Scientist: The target is the outer membrane lipoprotein Blc from Rhodobacterales: MSRGVLSALAALLMLTACSTESPLLPARSYRDTSVPIASAAAFDPSRYAGRWYEIASFPMPFQTGCRKTQAIYTPRGDGSFAVANSCTGRDGALREIEGDAVVTGPGRLEVRLDGVPFIAPYWVLWVDEGYRTAVVGVPSGRAGWILNRTPEITPDRFEAARRILAHNGYDLSKLQVTDQTGTP

The starting minibinder is: MFTDEEIFDFIVRLIVKLNVDEEDVKEFLSYAEEILENSENNEDLEGDFAFLAFYILQIRKKR

Co-folded model of the target and the binder:
Amino acid sequence: MSRGVLSALAALLMLTACSTESPLLPARSYRDTSVPIASAAAFDPSRYAGRWYEIASFPMPFQTGCRKTQAIYTPRGDGSFAVANSCTGRDGALREIEGDAVVTGPGRLEVRLDGVPFIAPYWVLWVDEGYRTAVVGVPSGRAGWILNRTPEITPDRFEAARRILAHNGYDLSKLQVTDQTGTP
Amino acid sequence: MFTDEEIFDFIVRLIVKLNVDEEDVKEFLSYAEEILENSENNEDLEGDFAFLAFYILQIRKKR
């Protein structure tokens, strides 16, 4: 290949690499990381314990199909939680994964799932005064959730939760509503 | 705490253990490489790989 052709191809590849991502892969982050992100300053871990249903999330772009997604946080008595996450797969099979969460600051947790050596951040960006609805994010913006104590959420609470995500820089056009149909 | 090689090796071993479909393998490895290419400017490298591993664990195993 001549030097001119190779140089043009290299320039084109650099431009495409800088300006686009694959249509089959998500953006590396669902949030504008130049926007500040903050966890809830008034956070009581004991009130956060128990069951949370996922109302909406920013999923990875591959293999979606989890329905009835929920998490149970059980206090261990030492300031940590046992974590039990579950969903129903496309084949109808129950998928479960367990782990631990440790509170590291106001509204900030570190989560480790069984079989995974890496620690994931978990920032409660907002929780309402009654601890019925929560918004969770991460500094990298690779994940985010709206959680509720029941599988249904009122439209006004849902909109309030969406505004919290937007305030923390999340792109709401990427937020997907979780299928909670049939959840008891 | 983890080297780039240790992280990548764990992701590869997880993909093999779960018998992930070939098309998904390409996406996961490409994603892992993007995370590593930006690792010097990423204060949350470990967290990024934790989320990737979580999603790999959530996909349905195929025969």

Every structure and every effect on binding here comes from computation, not experiment.

The first mutant has aspartate in place of the binder's Glu34, a helix 2 residue that forms a salt bridge with target Arg28. Does that compromise binding?

Colleague: No, it's predicted to roughly match the starting design, which remains the running best. Aspartate keeps the charge on a shorter side chain, but the mutant's placement is too uncertain to say whether the bridge survives.

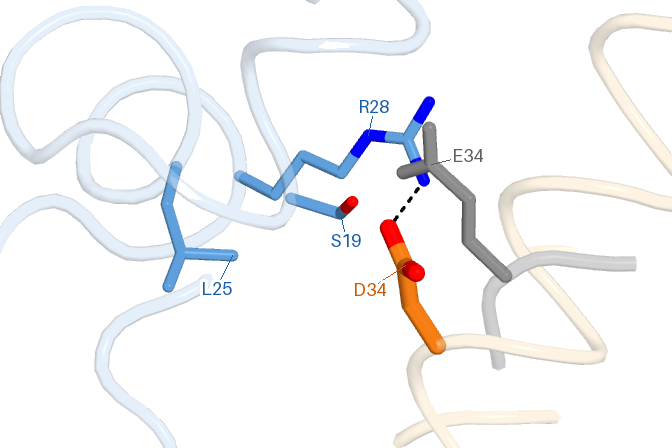
Aspartate (orange) in place of Glu34 (gray), with target Ser19, Leu25 and Arg28 in blue. These views use one predicted model apiece and draw its polar contacts as dashes; the description keeps to bonds found in a majority of the models.

Scientist: In binder helix 1, Ile7 rests against target Phe118. How does methionine in its place stack up?

Colleague: Far ahead in predicted binding, so it becomes the running best. Met7 still meets Phe118, but the binder shifts: its Tyr31 now lies against target Arg142, and its Phe54 reaches target Val111 and Val116. Flexible, unbranched methionine may let the helices settle more snugly.

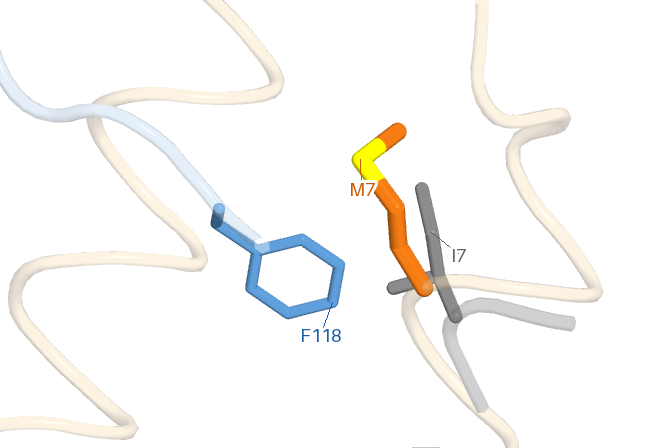
Methionine in place of Ile7, with target Phe118.

Scientist: Binder Phe51, in helix 3, nestles among target Ala120, Pro121, Val138, Ala143 and Trp145. What would you expect from glutamate in its place?

Colleague: Expect much weaker binding, with no reliable placement on the target. Burying a charge in that nonpolar pocket is probably costly, as is losing the ring that fills it.

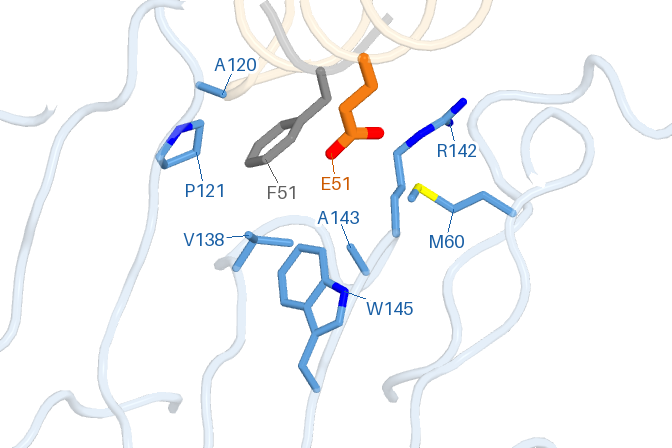
Glutamate in place of Phe51, with target Ala120, Pro121, Val138 and Trp145.

Scientist: On the same helix, Asp48 hydrogen-bonds to target Ser140 and forms a salt bridge with target Arg142. Is binding better with arginine in its place, or not?

Colleague: It's predicted to be far worse, and no dependable arrangement emerges. Reversing the charge likely turns attraction to Arg142 into repulsion.

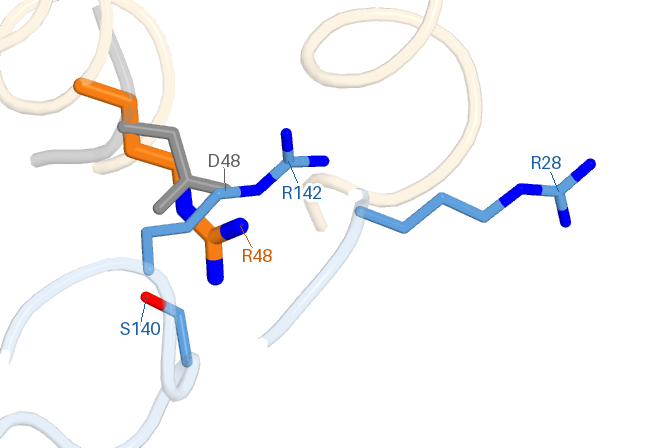
Arginine in place of Asp48, overlaid on the earlier design's pose, with target Arg28, Ser140 and Arg142.

Scientist: Take leucine in place of Glu27, with valine in place of both Phe54 and Ile59. Glu27 touches target Phe62, Phe54 covers target Val111 through Leu113, Val116 and Ala120, and Ile59 meets target Thr64 and Arg95. Characterise the outcome.

Colleague: Impaired binding, by prediction. The binder shifts, its Leu27 and Val59 find no lasting partners, and its Val54 meets target Phe62 instead. Valine may be too small for the patch Phe54 covers, though the substitutions' effects can't be separated.

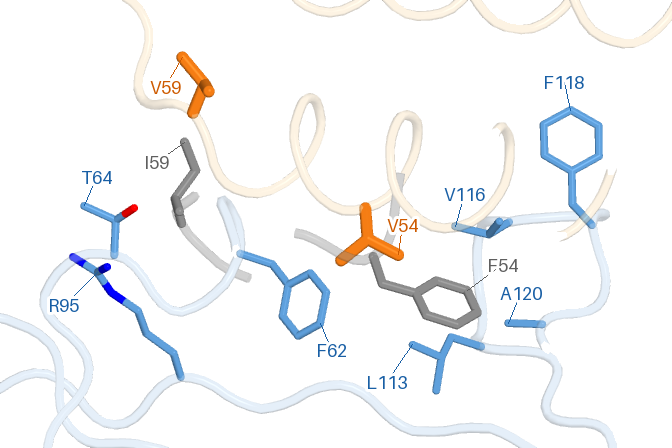
Valine in place of Phe54 and Ile59, with target Phe62, Thr64, Arg95, Leu113 and Val116.

Scientist: Binder Glu37 has no regular partner, while Glu46 leans on target Phe118 and hydrogen-bonds to the backbone of target Ile119. Does alanine in place of Glu37, with methionine in place of Glu46, compromise binding?

Colleague: Yes, severely, the prediction says. Ala37 stays free, and Met46 touches both target residues without the hydrogen bond. The binder moves, and its Phe51 leaves target Pro121. That bond may help position helix 3, but neither substitution is isolated.

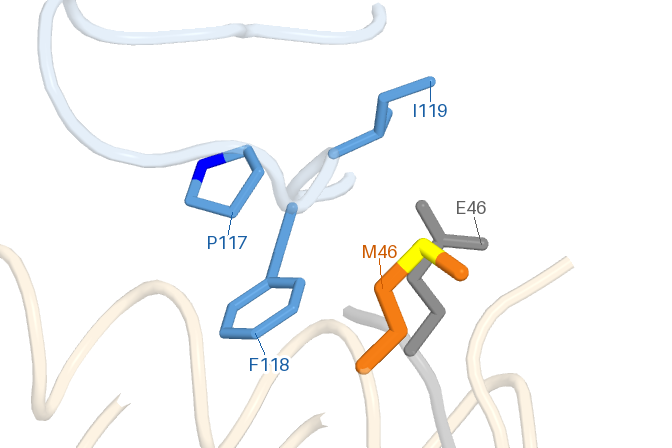
Methionine in place of Glu46, with target Pro117, Phe118 and Ile119.

Scientist: Gly47, in binder helix 3, just grazes target Ile119, Ala120 and Pro121. How does serine in its place compare with the running best?

Colleague: Behind it on predicted binding. Ser47 presses on Pro121, while binder Asp44 loses that proline and binder Asp48 loses its bond to target Ser140. The helix probably sits too close here to welcome a side chain.

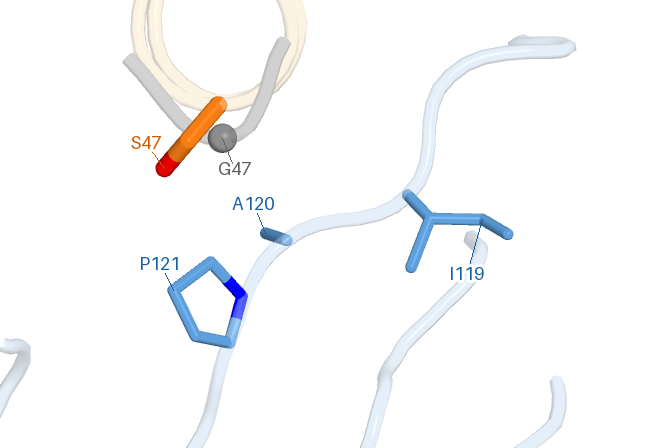
Serine in place of Gly47, with target Ile119, Ala120 and Pro121.

Scientist: Now alanine in place of Tyr31, valine in place of Glu46 and tyrosine in place of Ile59. Tyr31 touches target Met60 and Pro61 and hydrogen-bonds to target Arg142; the other two have the partners already described. What would you expect?

Colleague: Expect far weaker binding, likely. The mutant can't be placed with confidence, so its contacts are unknown. Disturbing several separate footholds may be too much, and no single substitution can be blamed.

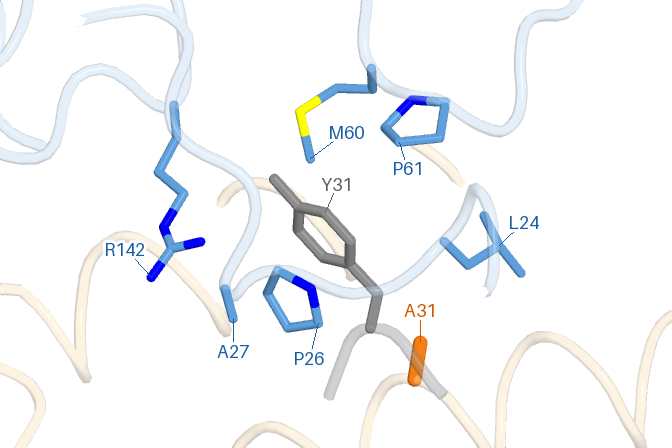
Alanine in place of Tyr31, with target Met60, Pro61 and Arg142.

Scientist: Consider tyrosine in place of Phe51, in the pocket by target Trp145, plus glutamine in place of Arg63, the binder's unengaged last residue. Is binding better, or not?

Colleague: Better, yes, as modelled, and both join Met7 in the running best. Tyr51 keeps most pocket contacts and hydrogen-bonds to the backbone of target Pro121, although binder Glu34 loses its bridge to target Arg28. Gln63 stays free. A ring that also satisfies a backbone group plausibly suits this pocket, but the gain belongs to the pair.

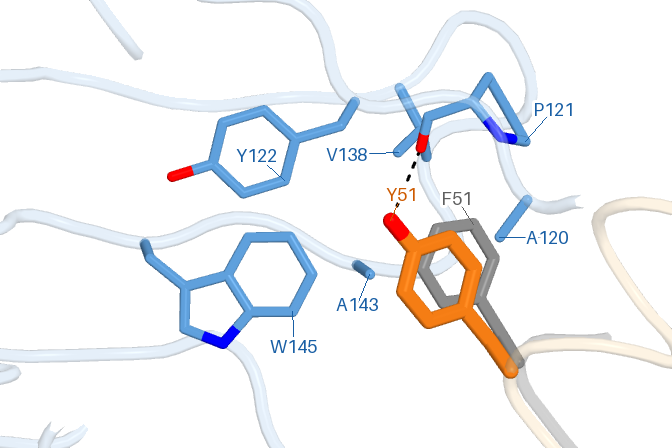
Tyrosine in place of Phe51, with target Ala120, Pro121, Val138 and Trp145.

Scientist: Characterise the outcome of aspartate in place of Glu37, which sits in helix 2 without a stable target contact.

Colleague: Essentially unchanged binding is predicted, so it isn't kept. Asp37 is equally unengaged, which probably explains the tolerance, despite some contacts changing elsewhere.

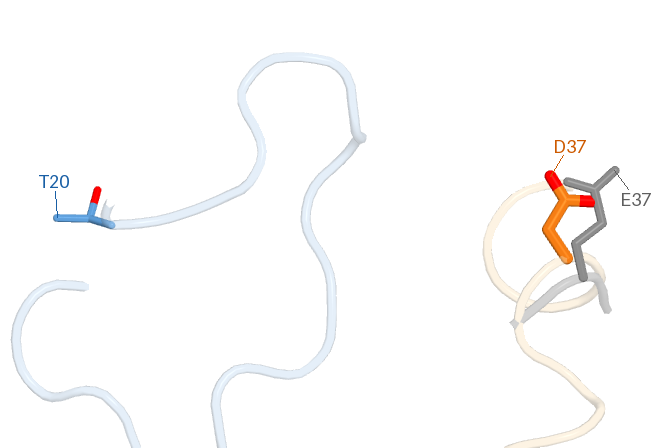
Aspartate in place of Glu37, with target Thr20.

Scientist: Arg60, late in binder helix 3, only brushes target Arg95 and Glu96. Does phenylalanine in its place compromise binding?

Colleague: No, it's a predicted improvement and carries forward. Phe60 has no consistent partner in this mutant, so the contacts don't explain the gain. Removing a positive charge near Arg95 is one possibility.

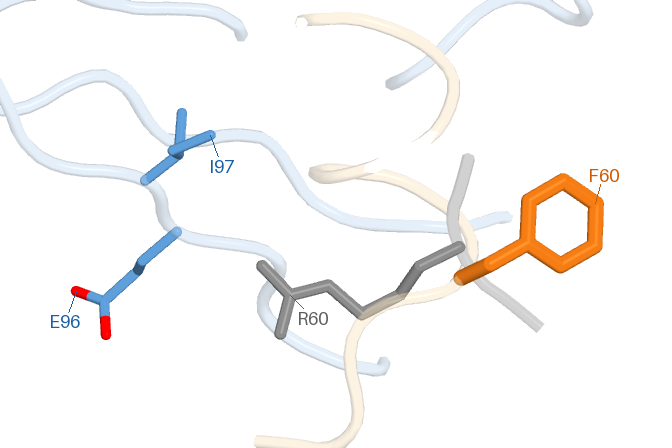
Phenylalanine in place of Arg60, with target Glu96 and Ile97.

Scientist: Binder Ala50, in helix 3, tucks against target Phe118 and Ala120. How does asparagine in its place stack up?

Colleague: Far behind on computed binding. Asn50 adds a hydrogen bond to the Phe118 backbone, but binder Phe54 trades target Val111, Arg112 and Val116 for Asn85 and Ile97. The larger, polar side chain seems to crowd a tight spot, costing more than its bond returns.

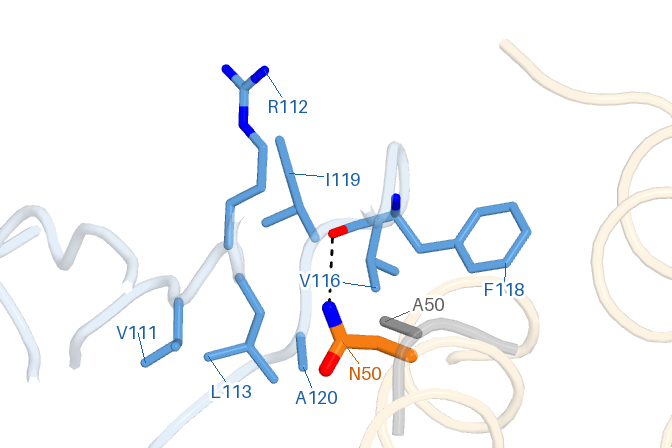
Asparagine in place of Ala50, with target Val116, Phe118, Ile119 and Ala120.

Scientist: In helix 2, take alanine in place of Glu27, methionine in place of Phe28 and aspartate in place of Glu34. Glu27 and Phe28 touch target Phe62; Glu34 now contacts target Ala27 and Arg28 and bridges to target Arg142. What would you expect?

Colleague: Expect stronger binding, probably; this becomes the running best. Binder Ala27 meets target Pro61, Met28 keeps the Phe62 contact, and Asp34 bridges to both arginines. The helix may fit these loops better. Aspartate alone makes little difference in the starting design, so any benefit from it presumably depends on other substitutions.

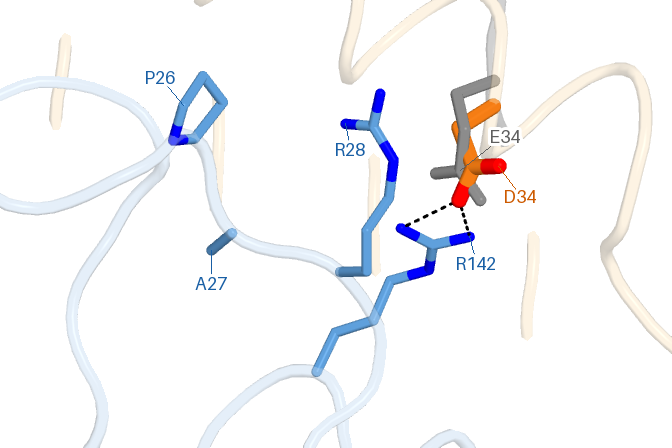
Aspartate in place of Glu34, with target Ala27, Arg28 and Arg142.

Scientist: Is binding better with leucine in place of the binder's Ala27, which touches target Pro61?

Colleague: Not better; it's predicted to be about unchanged, so alanine stays. Leu27 reaches target Phe62 as well as Pro61, but binder Leu52 loses Pro61, perhaps cancelling the gain.

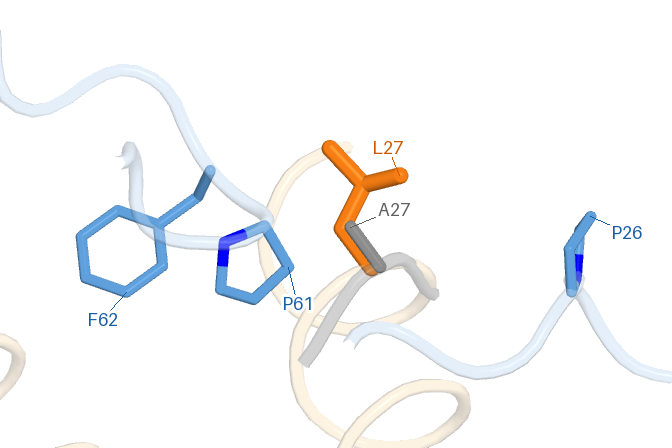
Leucine in place of binder Ala27, with target Pro26, Pro61 and Phe62.

Scientist: Take glutamate in place of Tyr31, with leucine in place of both Gln58 and Ile59. Tyr31 touches target Ala27, Pro61 and Arg142; Gln58 touches target Ile97 and hydrogen-bonds to the backbone of target Arg95; Ile59 touches target Phe62 and Thr64. Characterise the outcome.

Colleague: Binding is predicted to suffer. Glu31 bridges to target Arg28 and Arg142, Leu58 lies against target Cys87 and Arg95 through Ile97, and Leu59 against target Phe62, Gln63 and Cys66. These contacts may not repay the loss of tyrosine's ring and glutamine's hydrogen bond, though the individual effects are unresolved.

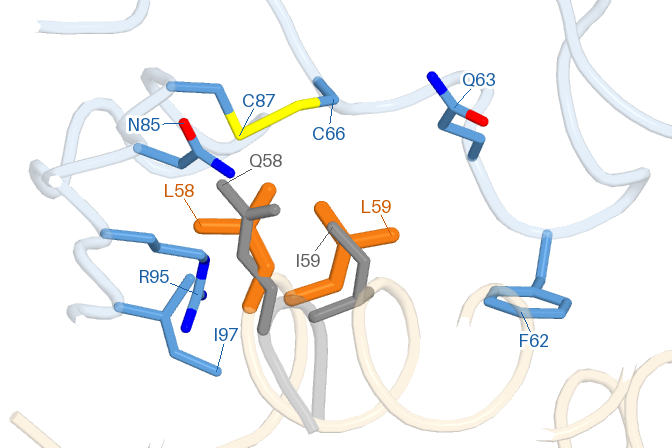
Leucine in place of Gln58 and Ile59, with target Phe62, Cys66, Cys87, Arg95 and Ile97.

Scientist: Binder Leu52, in helix 3, rests on target Pro61. Does glutamine in its place compromise binding?

Colleague: Yes, heavily, by prediction, leaving no trustworthy placement. A polar side chain could weaken both that nonpolar contact and the packing between the binder's own helices.

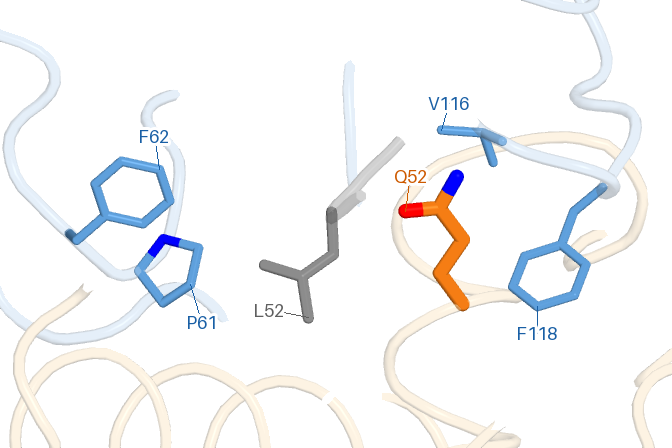
Glutamine in place of Leu52, overlaid on the earlier design's pose, with target Pro61, Phe62, Val116 and Phe118.

Scientist: How does glutamate in place of Ile59, which lies against target Phe62 and Thr64, compare with the running best?

Colleague: Behind it in modelled binding. Glu59 keeps both contacts and adds hydrogen bonds with target Gly65 and Arg95, but binder Tyr31 loses target Arg142 and binder Leu52 loses target Pro61. A charge may sit poorly beside Phe62, or the new bonds may draw the binder off other contacts.

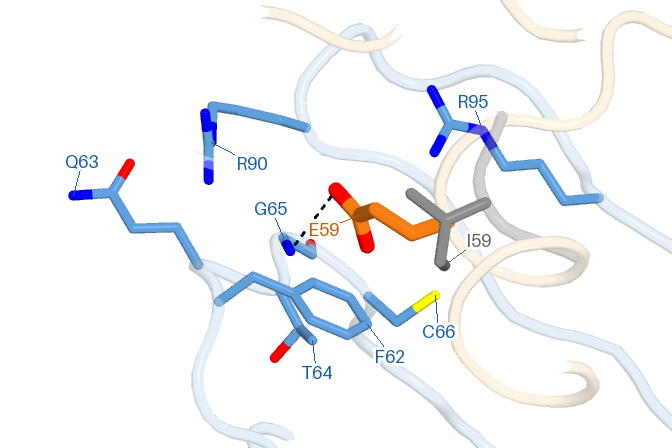
Glutamate in place of Ile59, with target Phe62, Thr64, Gly65 and Arg95.

Scientist: Which design is best overall?

Colleague: The one carrying Met7, Ala27, Met28, Asp34, Tyr51, Phe60 and Gln63. It is predicted to bind far better than the start, with a confidently modelled interface: MFTDEEMFDFIVRLIVKLNVDEEDVKAMLSYAEDILENSENNEDLEGDFAYLAFYILQIFKKQ

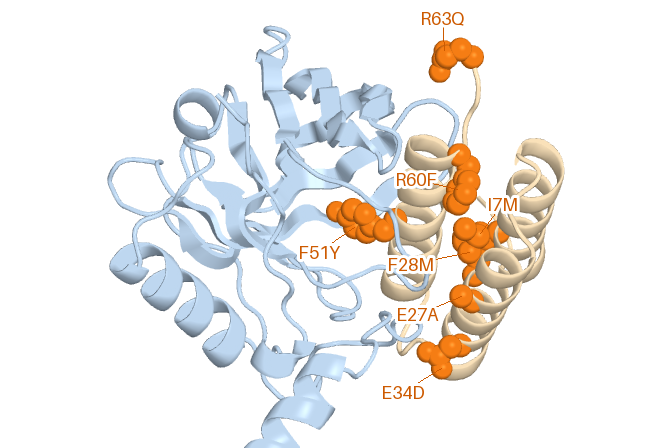
The final complex, with the target pale blue, the binder pale orange and side chains that differ from the start as orange spheres.

Scientist: So what does this target want from a binder?

Colleague: The predictions favor a largely nonpolar face centred on helix 3. That means an aromatic ring at binder position 51 for the pocket by target Pro121 and Trp145, probably a large hydrophobe at 54 for target Val111, Leu113 and Val116, and leucine at 52 for target Pro61. Binder positions 47 and 50 do best kept tiny. Methionine at 7 suits target Phe118, and phenylalanine beats arginine at 60, for unclear reasons.

Around that face, they favor acidic side chains at binder position 48 for target Arg142, and perhaps at 34 for target Arg28. Binder Tyr31, Glu46 and Gln58 look worth keeping, though that evidence comes from combined substitutions.

They disfavor negative charge at binder positions 51 and 59, positive charge at 48, a polar residue at 52, and added polar bulk at 47 or 50. A new hydrogen bond or salt bridge may not pay when it disturbs the packing around it.